How does a small helical protein grip a surface made mostly of loops, where acidic and basic side chains sit beside an exposed tyrosine and methionine? Charged groups give up water on binding and need partners in return, while nonpolar groups need a close fit. Here the target is a C-type lectin domain-containing protein from turtles (Testudines), and the binder is a 90-residue minibinder.

Target sequence: ASYRHKLRTQAANSTALCPPAGPACPDGWMGYRGKCYYFSEAEGNWNNSQSQCSALSASLAGIDSEQEMTFLLRHKDAHDHWIGLRREQGQPWKWTNGTEFNHLFQIRGGGDCAYLNDEKGVSSSRCYMGRRWICTKPEVYVMGKGTALEGSSK

Starting binder: MSEKFFLDMLKNGEVKKILKANGMSDEDIKEFYNVLMEFNRTRDAEDLREKLKKFLPEDDLEKVAELAKKRGPSSVFDLILNILEARAKQ

Here is the predicted structure of the unmutated complex.
Amino acid sequence: ASYRHKLRTQAANSTALCPPAGPACPDGWMGYRGKCYYFSEAEGNWNNSQSQCSALSASLAGIDSEQEMTFLLRHKDAHDHWIGLRREQGQPWKWTNGTEFNHLFQIRGGGDCAYLNDEKGVSSSRCYMGRRWICTKPEVYVMGKGTALEGSSK
Amino acid sequence: MSEKFFLDMLKNGEVKKILKANGMSDEDIKEFYNVLMEFNRTRDAEDLREKLKKFLPEDDLEKVAELAKKRGPSSVFDLILNILEARAKQ
Repeated sequence: ASYRHKLRTQAANSTALCPPAGPACPDGWMGYRGKCYYFSEAEGNWNNSQSQCSALSASLAGIDSEQEMTFLLRHKDAHDHWIGLRREQGQPWKWTNGTEFNHLFQIRGGGDCAYLNDEKGVSSSRCYMGRRWICTKPEVYVMGKGTALEGSSK
Repeated sequence: MSEKFFLDMLKNGEVKKILKANGMSDEDIKEFYNVLMEFNRTRDAEDLREKLKKFLPEDDLEKVAELAKKRGPSSVFDLILNILEARAKQ
């Protein structure tokens, strides 16, 4: 292992007393396991909701694990929220990034756009219905200062 | 449901298509829209149930009315449309 790299990484990560406070998420967003989440208070159809997330440099939420699902269900209020899972009629479900749904969870209902329901997990409905939505984007990852990795601020 | 999204829903031809597939006349469709518009405004589940008796059977009315006590107009309208669409496909 590279001795110099190990020392620089340790020195950068030795911010135990007061780690650099590069904000993990913007104000009004909630952070969880490397992602920021925004729970809208407004309603929109699925397309409008995705456009709203894109305007914030985010997208409708992708759910990659049971842990993420549990977090979202726990922190949303009682309202239904669109997520970034949609299908064309007769086609497989796809996430907004184009990845095909891997059947991590059951999607209830016969609609073409998916949303979170606090009692049932993921349901589906007509894409033109108005619901709140959840945006997600990656947290800003802050490496320690002085590493070769931070072309960030040269 | 905001009034903008409610009106956008009505402009989507799918709703009218579902209603016509259930044998509704143009006058029935206008009346049905007025019932939905009123519920969107008032959130009165008992009024909705009463006014939908013309359009839905009793056991579907019970489901709609129970949901209307718990959920907002978007979920209620989605349920109503699901019921009507399922009936049209039989």

All structures and binding changes here are computed predictions, not measurements. Each variant carries mutations in the binder and is compared with the parent sequence, the best design up to that point.

## Variant 1: position 82

If we introduce Asn82→Asp, should we expect the binder to improve?

Result: Yes, improvement is expected. In helix 6, a hydrogen bond to target Arg126 becomes a salt bridge, which plausibly suits the positive side chain better. Binder Asp78 gains hydrogen bonds, although binder Glu14 loses its bridge to the same arginine. Asp82 enters the parent sequence.

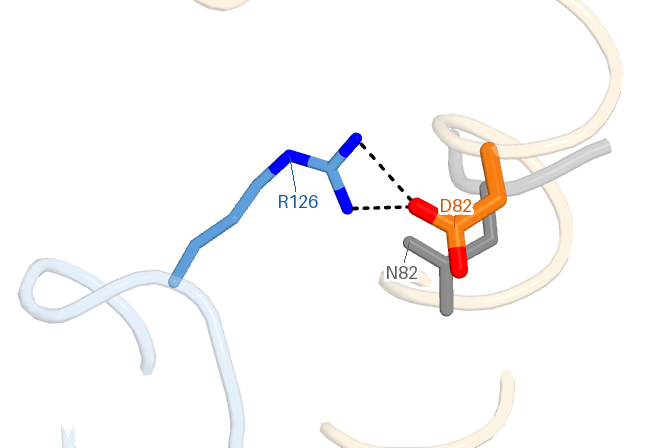
Asn82→Asp beside target Arg126, with the old side chain gray, the new one orange and target residues blue. Dashes in these pictures mark polar contacts in a single prediction; some don't hold up in repeat predictions, and the text doesn't count them.

## Variant 2: position 78

Does the Asp78→Asn variant bind more tightly than the parent sequence?

Result: No, predicted binding is far weaker. Asp78, in helix 6, touches target Ser125 and Met129 and forms salt bridges with Arg126 and Arg131. Losing the charge may matter in this sequence, but the variant cannot be placed reliably, so the cause is uncertain.

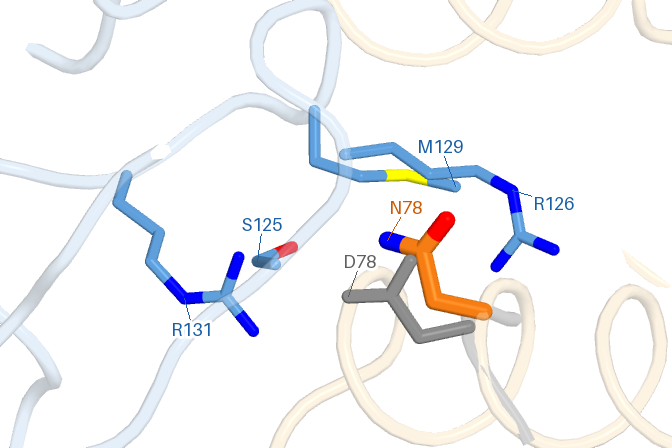
Asp78→Asn overlaid on the parent pose, with target Ser125, Arg126, Met129 and Arg131.

## Variant 3: position 81

Is Leu81→Asp likely to harm binding?

Result: Yes, it is likely very harmful. Leu81, in helix 6, rests against target Arg126, and the variant has no dependable bound arrangement. An arginine offers a hydrocarbon stem and a flat face as well as charge, so nonpolar contact may be what this spot needs.

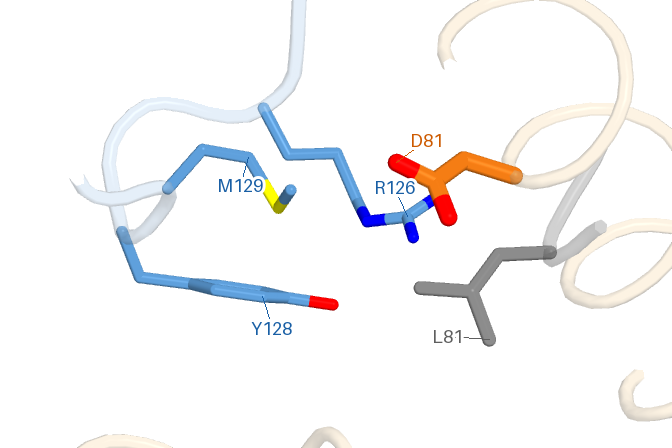
Leu81→Asp near target Arg126, Tyr128 and Met129.

## Variant 4: position 14

Before we order Glu14→Gly, does it hurt binding?

Result: Yes, binding is predicted to suffer. Glu14, in helix 2, lies against target Tyr128. Glycine has no side chain to keep that contact and may also loosen the helix.

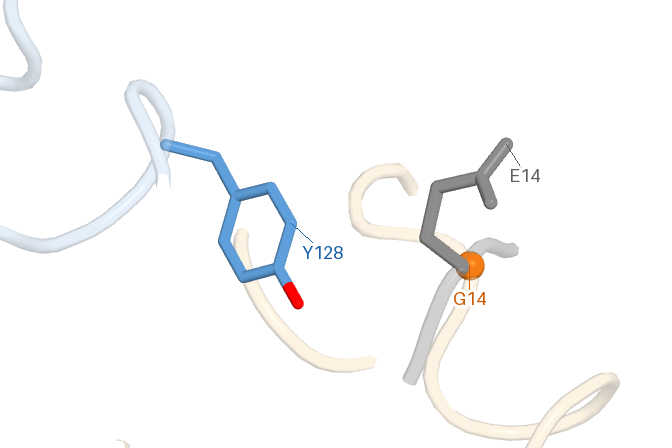
Glu14→Gly beside target Tyr128.

## Variant 5: position 5

Does Phe5→Leu hurt binding?

Result: No, it is predicted to help greatly. In helix 1, phenylalanine contacts target Gly44, Asn45, Met129 and Gly130, whereas leucine settles against Glu43, Gly44 and Gly130. The smaller side chain may seat better on this glycine-rich surface. Binder Met1 now reaches target Glu43, and binder Glu14 regains its bonds to Arg126 and Tyr128. Leu5 is carried forward.

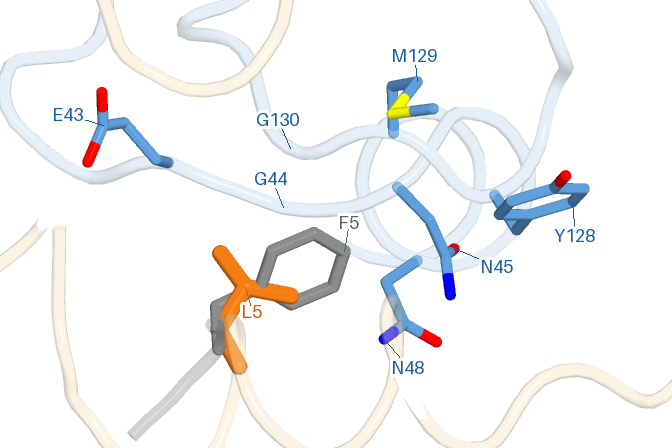
Phe5→Leu among target residues including Glu43, Gly44 and Gly130.

## Variant 6: positions 5, 9, 75 and 78

Is Leu5→Tyr/Met9→Ile/Ser75→Asp/Asp78→Glu a stronger binder?

Result: No, it is predicted to be much weaker. Tyr5 only grazes the target, though Ile9 and Glu78 keep much of their predecessors' contact. In helix 6, Ser75 hydrogen-bonds to target Asp80 and Arg131; aspartate pairs with the arginine but brings negative charge next to Asp80. That repulsion or the poor fit of Tyr5 could contribute, but neither is isolated.

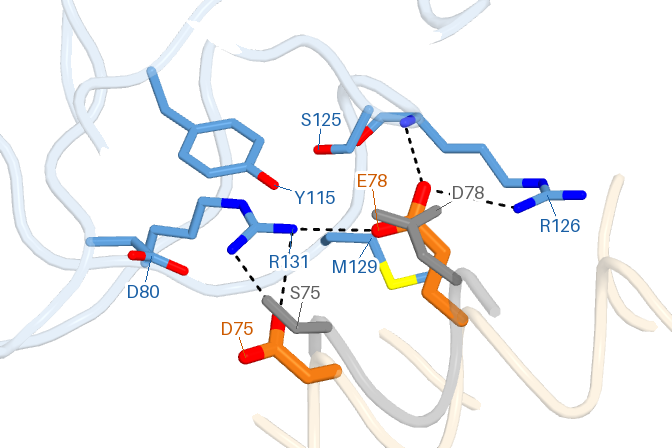
Asp78→Glu and Ser75→Asp near target Asp80, Arg126 and Arg131.

## Variant 7: position 1

If we introduce Met1→Asn, should we expect an improvement?

Result: No, expect a steep decline. At the start of the chain, Met1 leans on target Glu43 and Gly130. Asparagine makes no lasting contact, probably because it is shorter and more polar.

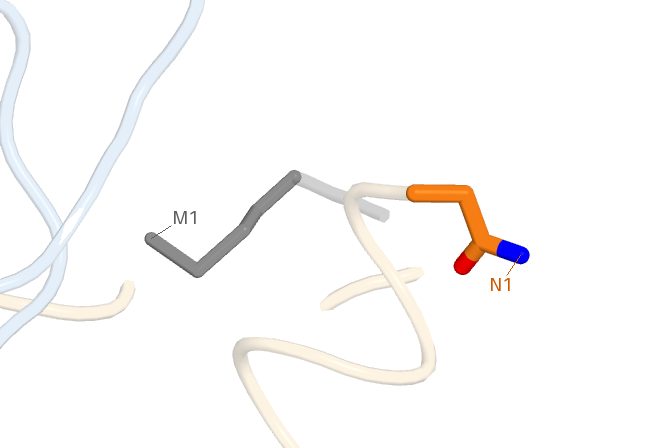
Met1→Asn, with the parent overlaid on the new pose and no target residue near enough to draw.

## Variant 8: positions 14, 74, 75 and 78

Does Glu14→Asp/Ser74→Lys/Ser75→Asp/Asp78→Glu bind more tightly than the parent sequence?

Result: No, modelled binding is much weaker. Lys74, in helix 6, keeps serine's hydrogen bond to the target's Gly130 backbone but puts positive charge beside Arg131. Asp75 again faces target Asp80, Asp14 loses its bonds to Arg126 and Tyr128, and Glu78 loses touch with Ser125. Repulsion is plausible, though no single mutation can be blamed.

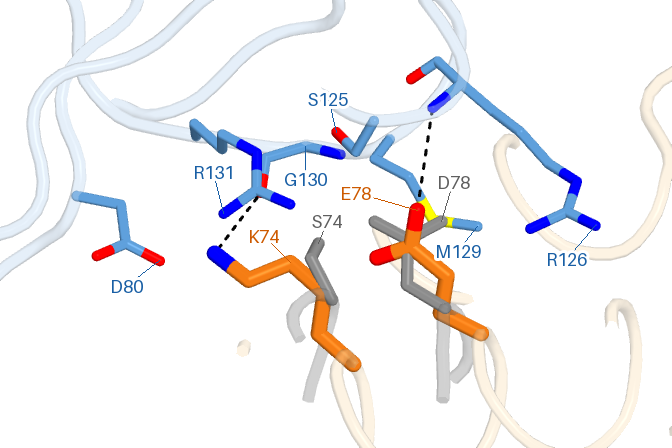
Asp78→Glu and Ser74→Lys near target Arg126, Gly130 and Arg131.

## Variant 9: position 5

Is Leu5→Met likely to be harmful?

Result: Yes, a large loss is likely. Methionine merely brushes target Glu43 and Gly44 and leaves Gly130. Since phenylalanine also trails leucine, the compact, branched shape seems to matter beyond hydrophobicity.

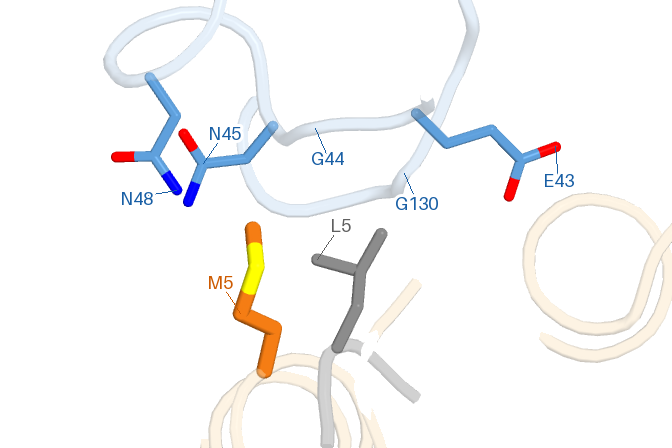
Leu5→Met near target Glu43, Gly44 and Gly130.

## Variant 10: positions 9, 14, 71 and 85

Before we order Met9→Gln/Glu14→Leu/Arg71→Tyr/Glu85→Gln, does it hurt binding?

Result: Yes, predicted binding suffers badly. The binder moves to another site, with Gln9 at target His75, Tyr71 at Arg33 and Gln85 at Arg74. Gone are the salt bridges from binder loop residue Arg71 to target Asp80 and Asp118, and from binder Glu14 and Glu85 to Arg126. Together, these losses may unseat it.

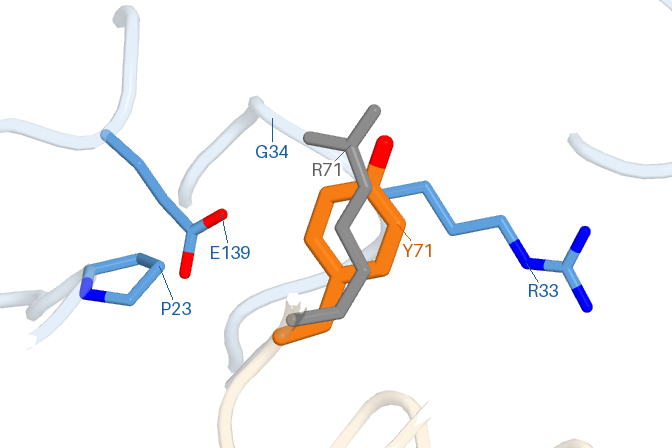
Arg71→Tyr, with the parent overlaid on the new pose, near target Pro23, Arg33, Gly34 and Glu139.

## Variant 11: position 81

Does Leu81→Gln hurt binding?

Result: Yes, it is predicted to hurt considerably. Glutamine stays against target Arg126 and adds hydrogen bonds to it and Tyr128, but binder Glu14 loses its bonds to both. The new polar contacts apparently cannot replace leucine's nonpolar fit.

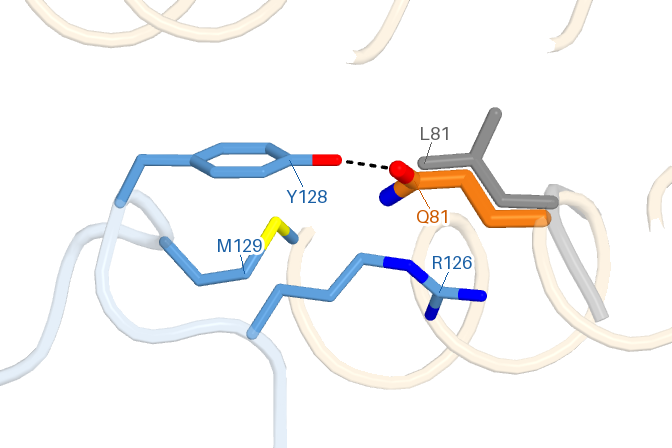
Leu81→Gln beside target Arg126 and Tyr128.

## Variant 12: position 81

Is Leu81→Val a stronger binder?

Result: No, it is expected to be far weaker. Valine still touches target Arg126, while binder Ser74 slips off Met129 and binder Asp78 fits less closely against Ser125. These small changes hardly explain the drop, though valine's shorter reach and lower helix propensity may contribute.

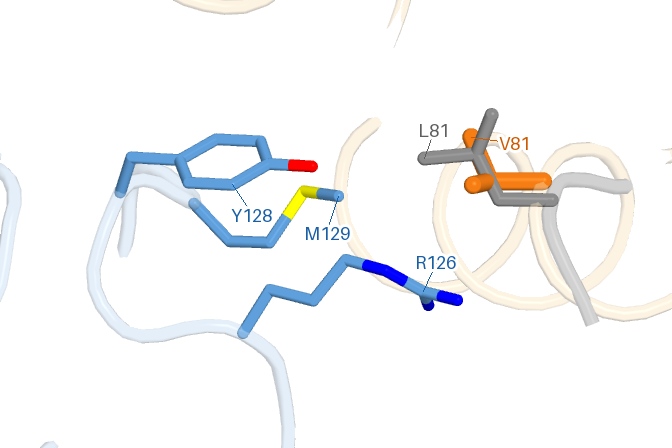
Leu81→Val near target Arg126, Tyr128 and Met129.

## Variant 13: position 78

If we introduce Asp78→Phe, should we expect an improvement?

Result: No, expect a severe decline, with no credible bound structure. A bulky ring probably fits poorly here, and it cannot supply aspartate's side-chain bonds to target Ser125, Arg126 and Arg131.

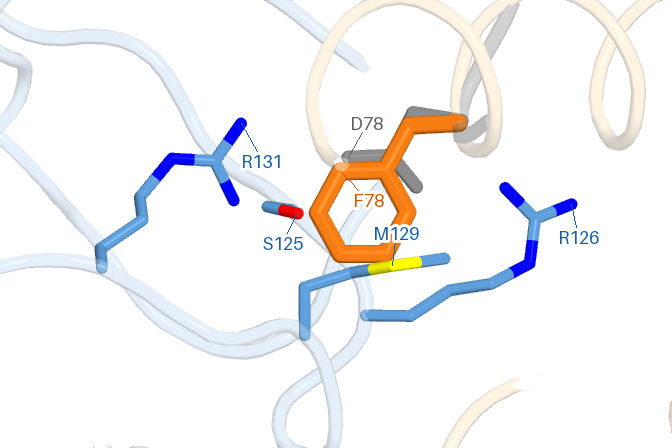
Asp78→Phe overlaid on the parent pose, with target Ser125, Arg126, Met129 and Arg131.

## Variant 14: positions 12, 14, 71 and 82

Does Asn12→Ile/Glu14→Met/Arg71→His/Asp82→Tyr bind more tightly than the parent sequence?

Result: No, predicted binding is far weaker, and the binder's placement is unresolved. The mutations remove charges that pair with target Arg126, Asp80 and Asp118, and alter binder loop residue Asn12, which touches Tyr128. Their separate effects are unknown.

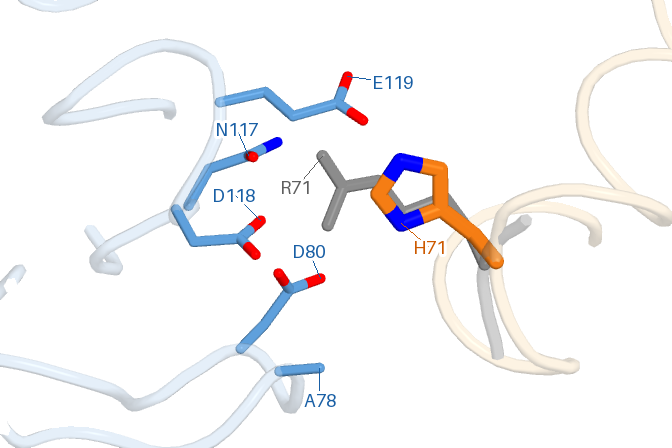
Arg71→His overlaid on the parent pose, near target Asp80, Asn117 and Asp118.

## Variant 15: positions 6, 71, 77 and 78

Is Phe6→Met/Arg71→Lys/Phe77→Leu/Asp78→Asn likely to be harmful?

Result: No, it is likely beneficial. Lys71 preserves the salt bridges to target Asp80 and Asp118 and the hydrogen bond to Asn117. Leu77, in helix 6, keeps contact with target Met129, and position 6 stays off the interface. Asn78 gives up its salt bridges but hydrogen-bonds to the side chain and backbone of target Arg126.

The contacts do not explain the gain. Asp78→Asn alone fared badly in an earlier parent, so its effect appears to depend on the surrounding sequence. All four mutations are carried forward.

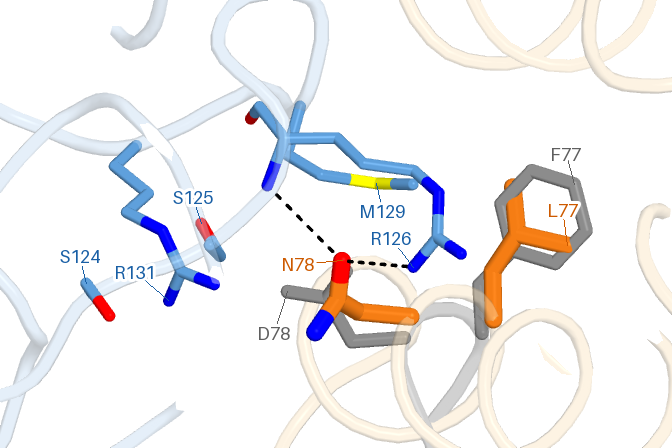
Asp78→Asn and Phe77→Leu near target Ser125, Arg126 and Met129.

## Variant 16: position 82

Before we order Asp82→Glu, does it hurt binding?

Result: Yes, a heavy loss is predicted. The binder shifts, and Glu82 skims target Met129 and Arg131 instead of pairing with Arg126. Binder Met1 loses its contacts and Glu14 its salt bridge. The charge is unchanged, so the extra methylene presumably spoils the geometry.

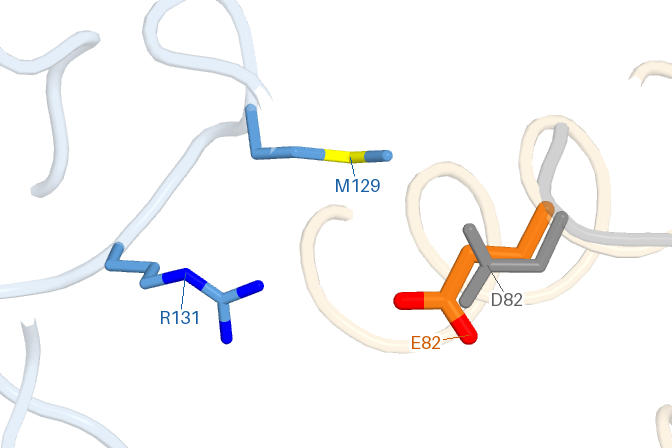
Asp82→Glu, with the parent overlaid on the new pose, near target Met129 and Arg131.

## Variant 17: positions 14, 15, 19 and 33

Does Glu14→Asp/Val15→Leu/Leu19→Ala/Tyr33→Arg hurt binding?

Result: No, predicted binding is essentially unchanged. Asp14 keeps glutamate's bonds to target Arg126 and Tyr128, although neighboring Leu15 meets Tyr128 more lightly than valine does. Positions 19 and 33, in helices 2 and 3, make no sustained target contact. The parent sequence stays.

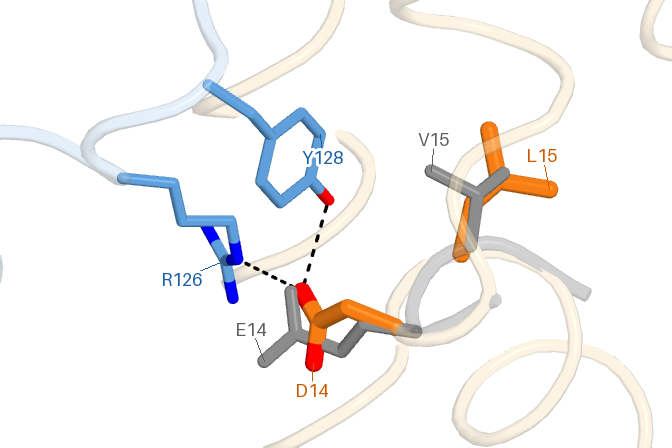
Glu14→Asp and Val15→Leu beside target Arg126 and Tyr128.

## Variant 18: positions 14, 75, 77 and 85

Is Glu14→Ala/Ser75→Pro/Leu77→Met/Glu85→Leu a stronger binder?

Result: No, it is predicted to be much weaker, with no trustworthy docking. Acidic partners of target Arg126 disappear, as does the hydroxyl that bonds to Asp80 and Arg131. Proline may also distort helix 6, but the causes cannot be separated.

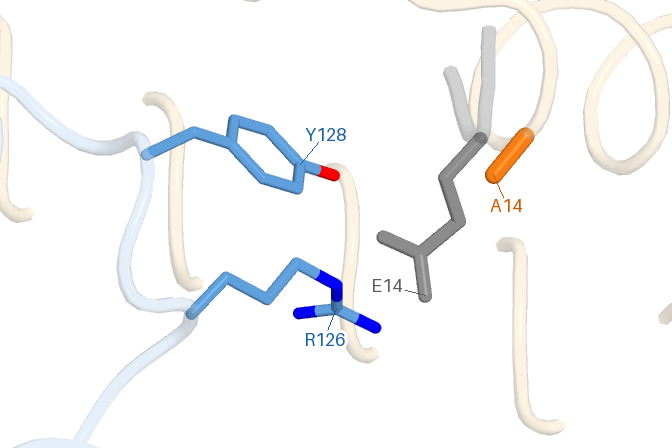
Glu14→Ala overlaid on the parent pose, with target Arg126 and Tyr128.

## What this target wants

The best design is variant 15, which carries Phe5→Leu/Phe6→Met/Arg71→Lys/Phe77→Leu/Asp78→Asn/Asn82→Asp. It has a confidently modelled interface and is predicted to bind far better than the starting binder.

Final binder: MSEKLMLDMLKNGEVKKILKANGMSDEDIKEFYNVLMEFNRTRDAEDLREKLKKFLPEDDLEKVAELAKKKGPSSVLNLILDILEARAKQ

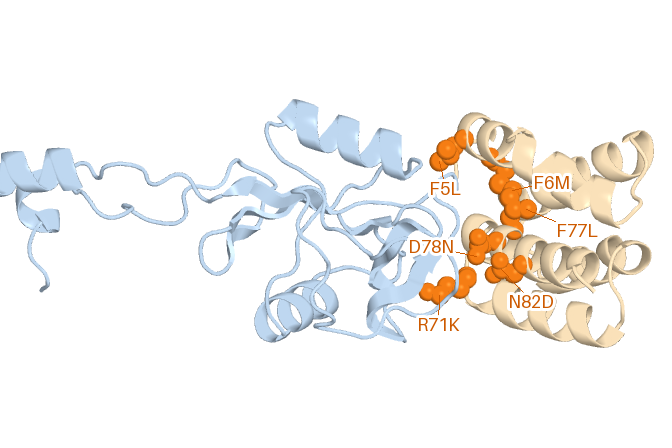
The final complex, with the target pale blue, the binder pale orange and side chains that differ from the start as orange spheres.

The predictions favor surrounding target Arg126 with acids at binder positions 14, 82 and 85, specifically aspartate at 82, and with leucine at 81. Position 78 suits a small polar residue: aspartate, or asparagine in the final sequence context. Arginine or lysine at binder position 71 complements target Asp80 and Asp118, while serines at 74 and 75 supply hydrogen bonds without adding charge.

For close packing, they favor binder Met1 and Leu5 against target Glu43 and Gly130. Binder Met9 and Leu77 cover target Met129, and binder residues 12, 14 and 15 meet Tyr128.

They disfavor a bulky ring at 78, stripping out salt bridges and, on evidence from combined mutations only, placing like charges beside target Asp80 or Arg131. Even conservative swaps at binder positions 5, 81 and 82 bring large predicted losses, so length and shape need as much care as charge and polarity.